# Nanobody substitutions against a death-on-curing toxin

The target is a bacterial type II toxin-antitoxin system death-on-curing family toxin.

Target sequence: MSSPSRKFRKNKASYQIPSVFDLAAAYAAGIILNHPFVDGNKRTGFLAAYVFLIINGWTLTASEAEAVDAVLALAVKDIGETAFSKWLKDRAVRGPADEA

Starting nanobody, numbered sequentially along the chain: EVQLVESGGGLVQAGDSLRLSCTASGRTFSIILSAWFRQAPGKEREFVSVIIWDDGRTDYADSVRGRFSISADSAKNTVYLQMNSLKPEDTAVYYCAVAGWPDGVPSSLFGVNVHWGQGTQVTVSS

In silico complex, binder last:
């Protein structure tokens, strides 16, 4: 019943609405940091962030090697969520318009 | 081939509840994330809620937090959106999105597929 598992920090609301990159970073961090020793957890965390960006109209220009490095840095706490959000934003481009 | 079937929309009065469903059928794939978006007439599509299937983590747009609840049933490949205390401003077409990768094939980090439903109308009258 409580919502202690909310991953978004309420402090970001004091700036205005969190960006899509802030949300994506929070999802990745939540998965990665809740299960730091589970095999594959870093991949799942990154995929959650990436998919969230895609469904919001963005894609990433990063290579898999760059993505692995960024996720590892987040997992060992060399960078925080804010830095990971910036990493995503710096590599995001508007994805293809939905061309159905 | 994955098909998404959305249901549960309709016309209700302010204060009522509705439950939306989105069922993925057809070929199976490993779902990572499901989400609900909505688009009101004359407005941009906006995020409503997300669930991450791996650990059950959920999140919500501030405008619906505390009123809407997302859940998933992995046995039925279905995601739900329980919408309580509906307001006229919740009137919109609601879309589900489901993302994952094909079963049995390890993919690169960037090899996920996203599927969108066709939308279901929710109208809340005052």
């Amino acid at each position: 019943m409580s919502s202690p598992s909310r991953k978004f920090r309420k402090n970001k609301a004091s700036y205005q609405i969190p960006s899509v990159f802030d949300l994506a970073a929070a999802y990745a961090a939540g998965i990665i940091l809740n299960h730091p020793f589970v095999d594959g957890n870093k991949r799942t965390g990154f995929l959650a962030a990436y998919v969230f960006l895609i469904i919001n109209g963005w894609t990433l220009t990063a290579s898999e090697a760059e993505a692995v490095d960024a996720v590892l840095a987040l997992a060992v706490k060399d960078i925080g969520e804010t830095a990971f959000s910036k990493w995503l934003k710096d590599r995001a481009v508007r994805g293809p318009a939905d061309e159905a | 081939e994955v098909q998404l079937v959305e249901s549960g929309g309709g016309l209700v009065q302010a204060g009522d509840s509705l439950r939306l469903s989105c069922t993925a059928s057809g070929r199976t794939f490993s779902i990572i994330l499901s989400a609900w978006f909505r688009q009101a007439p004359g407005k941009e599509r906006e995020f409503v809620s997300v669930i991450i299937w791996d650990d059950g983590r959920t999140d919500y747009a501030d405008s619906v937090r505390g009123r809407f609840s997302i859940s998933a049933d992995s046995a039925k490949n279905t995601v739900y959106l329980q919408m309580n205390s509906l307001k006229p401003e919740d009137t919109a077409v609601y879309y589900c999105a489901v993302a994952g990768w094909p079963d049995g094939v390890p993919s690169s980090l960037f090899g996920v597929n996203v599927h969108w439903g066709q939308g279901t109308q929710v109208t809340v009258s005052s």

All structures and binding effects here are computed predictions, not measurements.

## Leu33→Val, Asp59→Ser and Ser107→Thr

Do Leu33→Val, Asp59→Ser and Ser107→Thr in the nanobody affect binding at all? Yes, they are predicted to weaken it, and the starting design remains the baseline.

In the baseline, Leu33 in CDR1 rests on target Ala48 and Val51, Asp59 in CDR2 hydrogen-bonds to target Tyr27, and Ser107 in CDR3 grazes target Arg43. The variant cannot be placed reliably on the toxin. Shortening the side chains at 33 and 59 may remove useful contacts, but no single substitution can be blamed.

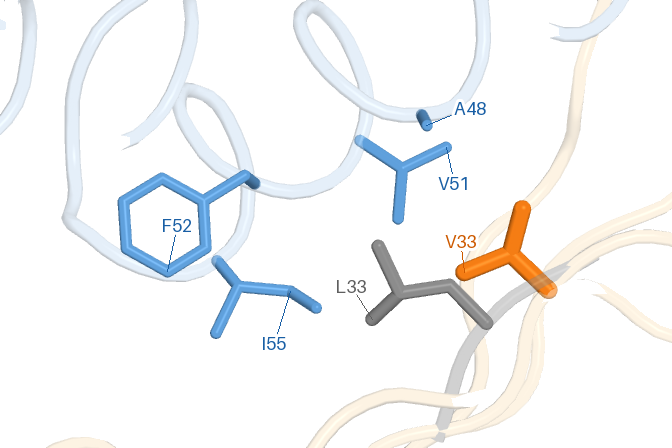
Leu33→Val near target Ala48, Val51, Phe52 and Ile55, with the old side chain gray, the new one orange and target residues blue. These views use one predicted model apiece and draw its polar contacts as dashes; a bond that most other predictions lack is treated as absent in the text.

## Leu33→Tyr, Ala35→Ser and Val112→Ala

Are Leu33→Tyr, Ala35→Ser and Val112→Ala bad news for binding? Yes, predicted binding suffers, and the baseline stays.

Again, no dependable binding arrangement emerges. In the baseline, Ala35 in CDR1 brushes target Ile55, and Val112 in CDR3 lies against target Leu47, Tyr50 and Val51. Tyrosine may crowd the space at 33, serine adds polarity beside a hydrophobic surface, and alanine covers less of that surface. Any of these could contribute.

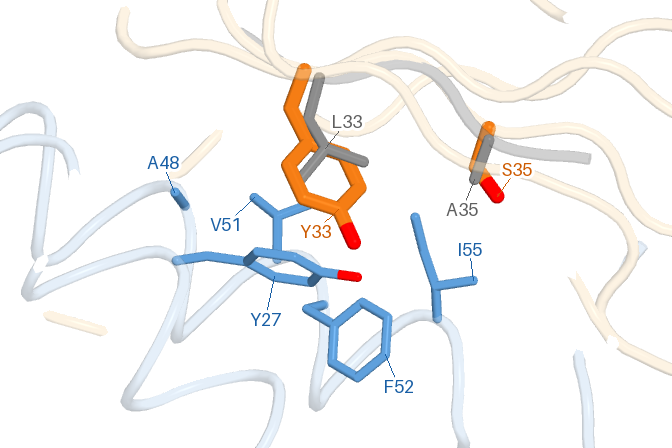
Leu33→Tyr and Ala35→Ser near target Tyr27, Ala48, Val51, Phe52 and Ile55.

## Leu33→Arg

Could Leu33→Arg boost affinity for the target? No, it is expected to reduce binding sharply, so it is dropped.

This substitution alone leaves the nanobody without a convincing placement. Arginine brings a long, charged side chain to the spot where leucine meets target Ala48 and Val51, and neither can compensate for a buried charge. Together with the valine and tyrosine variants, this suggests that both leucine's shape and its hydrophobicity suit the site.

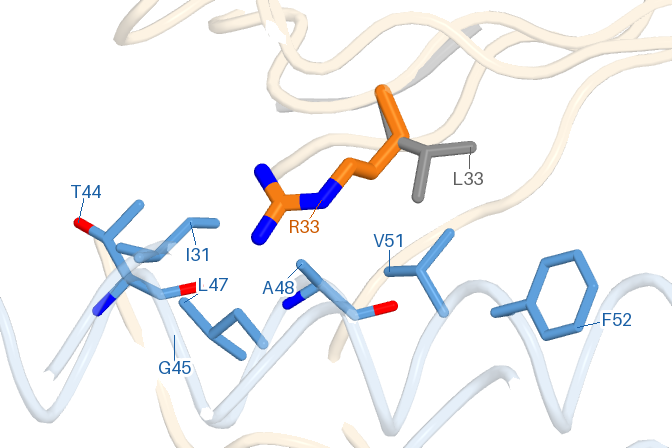
Leu33→Arg, overlaid on the baseline's pose, near target Leu47, Ala48, Val51 and Phe52.

## Ser107→Asn

Is binding stronger or weaker with Ser107→Asn? Neither: it is predicted to be about equal, and serine stays.

Asparagine grazes target Arg43, as serine does, and also brushes target Glu64. Elsewhere, small gains and losses appear, and the hydrogen bond from binder Arg57 moves from the backbone of target Gly30 to that of Ala26. Position 107 seems too peripheral for this polar swap to matter.

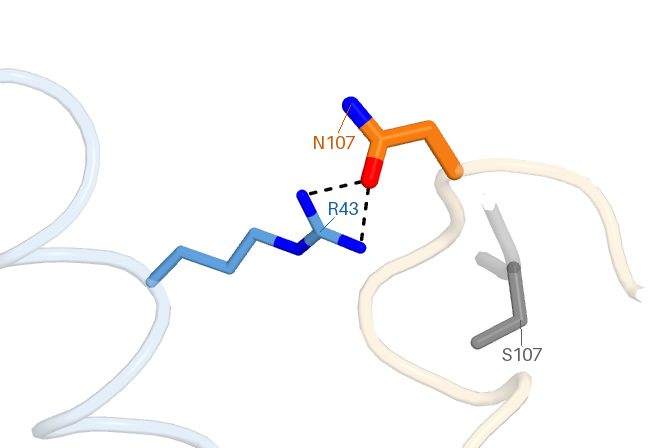
Ser107→Asn beside target Arg43.

## Ser107→Gly

How does binding fare with Ser107→Gly? Predicted binding is essentially unchanged, and so is the baseline.

The glycine backbone hydrogen-bonds to target Arg43, while binder Arg57 loses its bond to target Gly30. These changes may cancel, and the serine side chain appears dispensable.

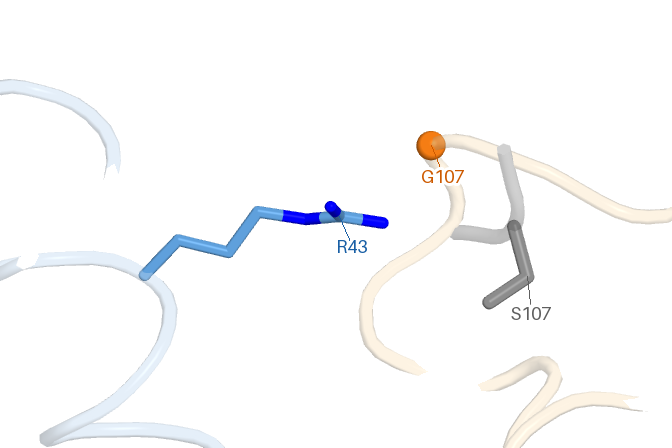
Ser107→Gly beside target Arg43.

## Arg57→Leu and Val112→Ile

Do Arg57→Leu and Val112→Ile do anything to binding? Not really; the pair is predicted to be neutral and is not kept.

In CDR2, leucine gives up arginine's contact and hydrogen bond with target Gly30 but still touches target Ile31. Ile112 meets the same target residues as valine: Leu47, Tyr50 and Val51. Binder Asp55 and Leu109 gain contacts with target Ile31 and Leu47, respectively. Both substitutions may be tolerated, or their effects may offset each other.

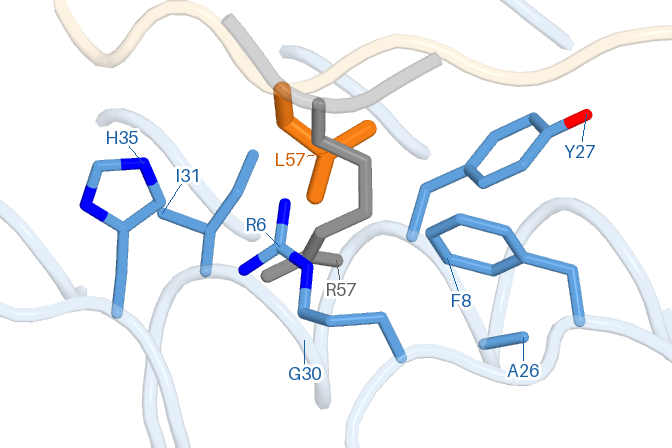
Arg57→Leu near target Ala26, Tyr27, Gly30 and Ile31.

## Trp101→Gln, Ser107→Gly and Leu109→Phe

Do Trp101→Gln, Ser107→Gly and Leu109→Phe, all in CDR3, spell trouble for binding? No, predicted binding rises, and this variant becomes the baseline.

Leu109 sits against target Arg43, Phe46 and Glu64. Phenylalanine keeps the backbone hydrogen bond to Glu64 and the packing with Arg43 and Phe46, while extending to target Lys42, Ala67, Val68 and Val71. Gln101 touches target Leu47 as tryptophan does, and Gly107 only skims Arg43. The ring's wider hydrophobic coverage is a plausible source of the gain, though it is not tested alone.

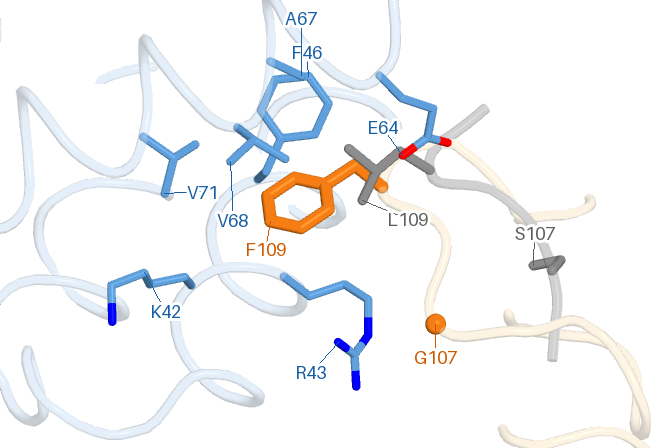
Leu109→Phe and Ser107→Gly near target Lys42, Arg43, Phe46, Glu64, Ala67, Val68 and Val71.

## Arg57→Ser and Phe110→Leu

Could Arg57→Ser with Phe110→Leu raise affinity? No, binding is expected to stay level, and the baseline holds.

Arg57 touches target Gly30 in the baseline, whereas serine has no lasting contact. In CDR3, Leu110 retains phenylalanine's contacts with target Phe46, Tyr50, Ser63 and Glu64, and gives up Leu60, Ala62 and Ala67. It also adds a backbone hydrogen bond to Glu64. A level result for a pair can conceal opposing effects.

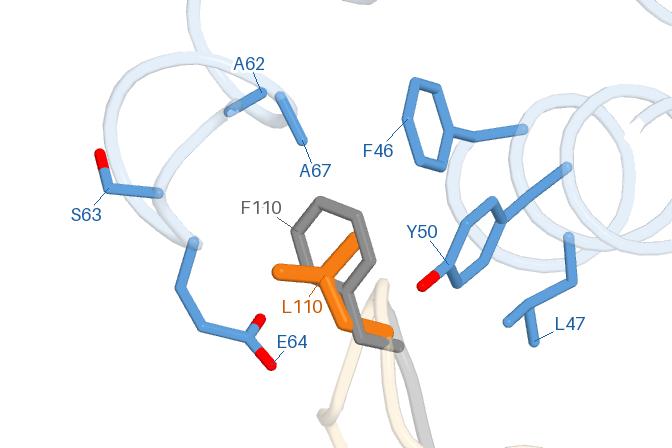
Phe110→Leu near target Phe46, Tyr50, Ser63 and Glu64.

## Phe110→Leu

Does Phe110→Leu alone make binding stronger or weaker? Stronger, by prediction, and it joins the baseline.

Leucine again trades a broader footprint for the backbone hydrogen bond to target Glu64. Binder Gln101 gains a hydrogen bond to target Arg43, while binder Val112 loses touch with target Leu47. The smaller side chain may let the loop settle more favorably. The comparison also suggests that Arg57→Ser cancels this benefit in the previous variant.

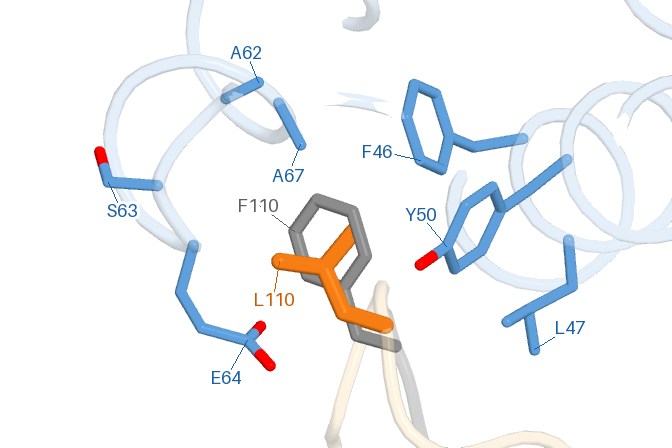
Phe110→Leu with target Phe46, Tyr50, Ala62, Ser63, Glu64 and Ala67.

## Leu33→Val, Leu110→Arg and Val114→Phe

What happens to binding with Leu33→Val, Leu110→Arg and Val114→Phe? Predicted binding is severely impaired, and none is kept.

The variant has no reliable placement. In the baseline, Leu33 now contacts target Val51 and Phe52, Leu110 nestles against target Phe46 and Tyr50, and Val114 in CDR3 meets target Ile54 and Ile55. These hydrophobic contacts receive a shorter side chain, a charge and a bulky ring, respectively. Each could hurt, but their shares cannot be separated.

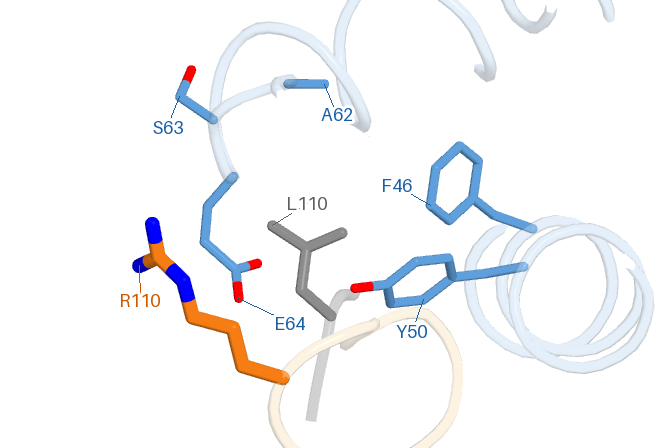
Leu110→Arg, overlaid on the baseline's pose, near target Phe46, Tyr50, Ala62, Ser63 and Glu64.

## Ser30→Arg

Does Ser30→Arg have any effect on binding? Yes, it is predicted to strengthen it, and this variant is the new baseline.

Ser30 in CDR1 makes no persistent contact. Arginine is long enough to hydrogen-bond to target Thr44, although it brings a positive charge close to target Arg43. The new contact apparently outweighs any repulsion. Unlike position 33, this site offers arginine a polar partner.

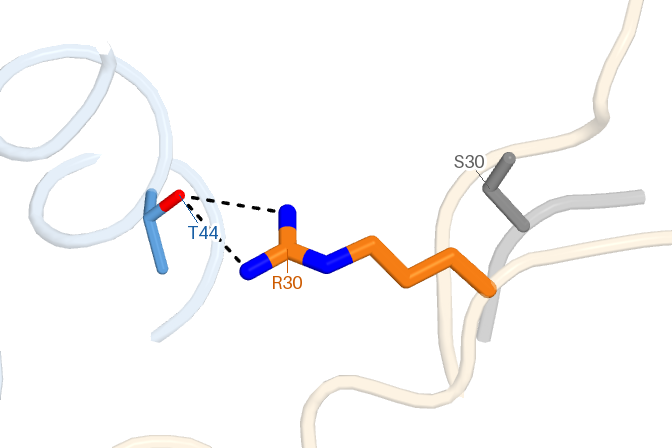
Ser30→Arg beside target Thr44.

## Gly111→Asn and Asn113→Glu

Are Gly111→Asn and Asn113→Glu bad news for binding? No, predicted binding improves, and both enter the baseline.

Gly111 lightly touches target Leu47 and Glu64, and asparagine grazes only Glu64. Neither side chain at 113 engages the target consistently. The contacts do not explain the gain, and neither CDR3 substitution can be credited alone.

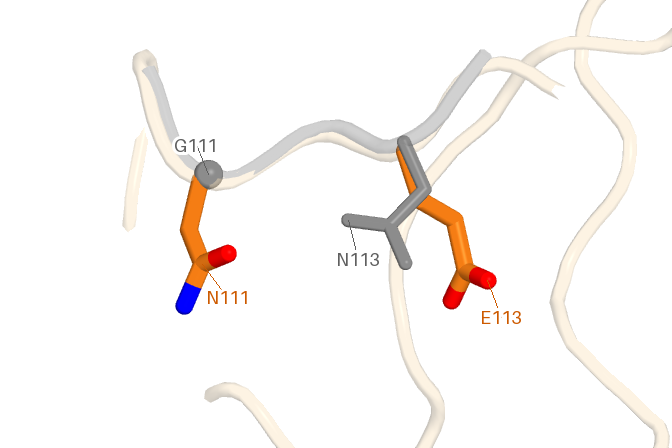
Gly111→Asn and Asn113→Glu, with no target residue close enough to show.

## Leu110→Trp

Could Leu110→Trp boost affinity? No, it is expected to reduce binding, so leucine stays.

Like phenylalanine before it, tryptophan reaches target Leu60, Ala62 and Ala67 but lacks the backbone hydrogen bond to Glu64. Neighboring binder Phe109 loses target Lys42 and Val71. New contacts from binder Phe109 to target Glu64 and from the binder Gly107 backbone to target Arg43 evidently do not compensate. A large ring here probably shifts the loop, so touching more residues need not mean a better fit.

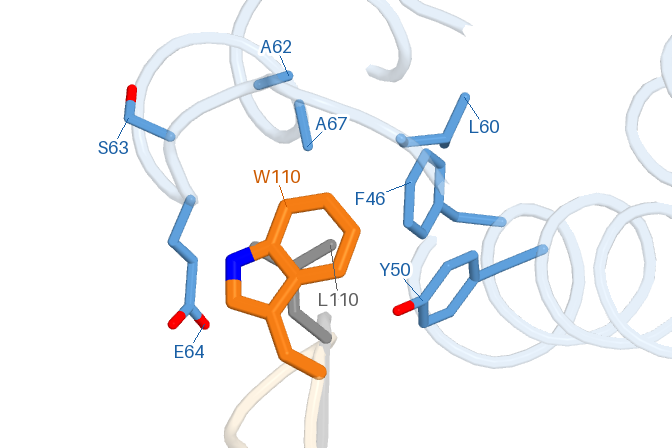
Leu110→Trp near target Phe46, Tyr50, Leu60, Ala62, Ser63, Glu64 and Ala67.

## Gln101→His, Ser108→Asn and Phe109→Trp

Is binding stronger or weaker with Gln101→His, Ser108→Asn and Phe109→Trp? The prediction is much weaker, and the baseline stands.

His101 still touches target Leu47, and Trp109 keeps phenylalanine's contacts while adding packing with target Glu64. However, Asn108 merely rests against Glu64, where serine forms a hydrogen bond. Farther away, binder Arg30 loses target Thr44 and binder Asp54 loses target Ile31. The bulkier CDR3 may shift the whole nanobody, though the responsible substitution is unknown.

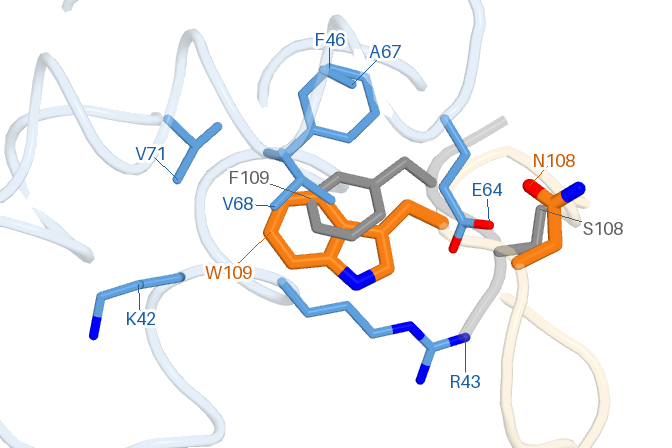
Phe109→Trp and Ser108→Asn near target Lys42, Arg43, Phe46, Glu64, Val68 and Val71.

## Asn111→Tyr

How does binding respond to Asn111→Tyr? It is predicted to be about unchanged, and asparagine stays.

Despite its size, tyrosine only skims target Glu64, just as asparagine does. Framework Phe37 of the binder loses its contact with target Asn56 at little apparent cost. The side chain at 111 probably points away from the toxin.

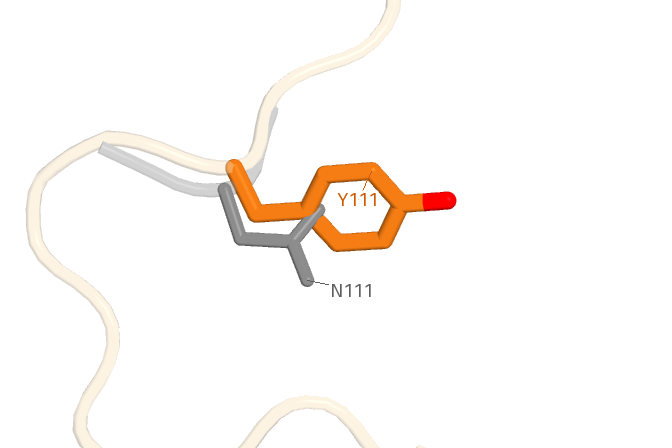
Asn111→Tyr, with no target residue near enough to show.

## Asn111→Ser

Does Asn111→Ser do anything to binding? Not really; it is predicted to be neutral, and the baseline is retained.

Serine brushes target Leu47 as well as Glu64 but makes no firm contact. With serine, asparagine and tyrosine performing alike, side-chain size seems to matter little here.

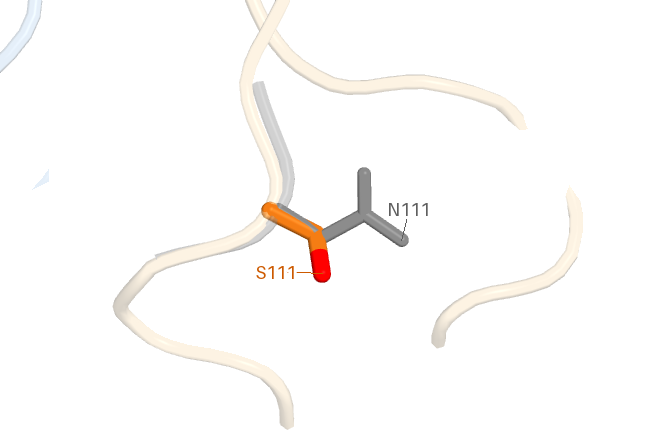
Asn111→Ser, with no target residue within drawing distance.

## The final design and what the target favors

The best design carries Ser30→Arg, Trp101→Gln, Ser107→Gly, Leu109→Phe, Phe110→Leu, Gly111→Asn and Asn113→Glu. It is predicted to bind far better than the start, with a confidently modelled interface.

Final sequence: EVQLVESGGGLVQAGDSLRLSCTASGRTFRIILSAWFRQAPGKEREFVSVIIWDDGRTDYADSVRGRFSISADSAKNTVYLQMNSLKPEDTAVYYCAVAGQPDGVPGSFLNVEVHWGQGTQVTVSS

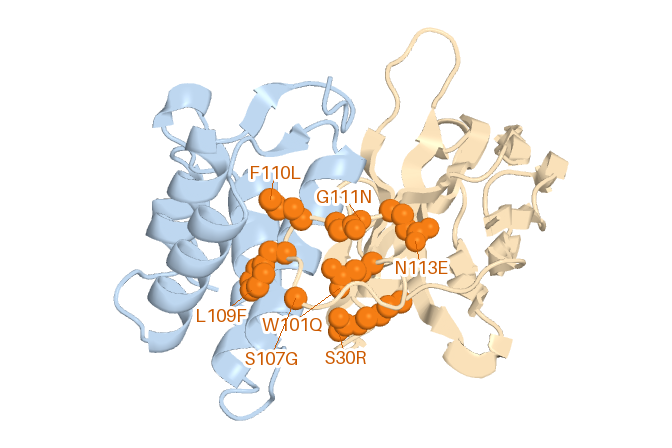
The final complex, with the target pale blue, the nanobody pale orange and side chains that differ from the start as orange spheres.

The predictions favor hydrophobic coverage of the target helix running through Phe46, Leu47, Tyr50, Val51, Phe52, Ile54 and Ile55. Binder Ile32, Leu33, Val112 and Val114 supply aliphatic side chains, supported by framework Phe37 and Trp116. In CDR3, the favored pairing is phenylalanine at 109, reaching target Val68 and Val71, and leucine at 110, against target Phe46 and Tyr50.

Polar contacts accompany this packing. Target Glu64 hydrogen-bonds to binder Ser108 and the backbone at 109 and 110, target Thr44 to binder Arg30, and target Tyr27 to binder Asp59. Binder positions 107 and 111 tolerate varied side chains.

The predictions argue most clearly against arginine at 33 and large aromatic rings at 110, and less directly against serine at 57. Other replacements of Leu33, arginine at 110, tryptophan at 109, and changes that remove the hydrogen bonds of Asp59 or Ser108 also call for caution, although they appear only in combined variants.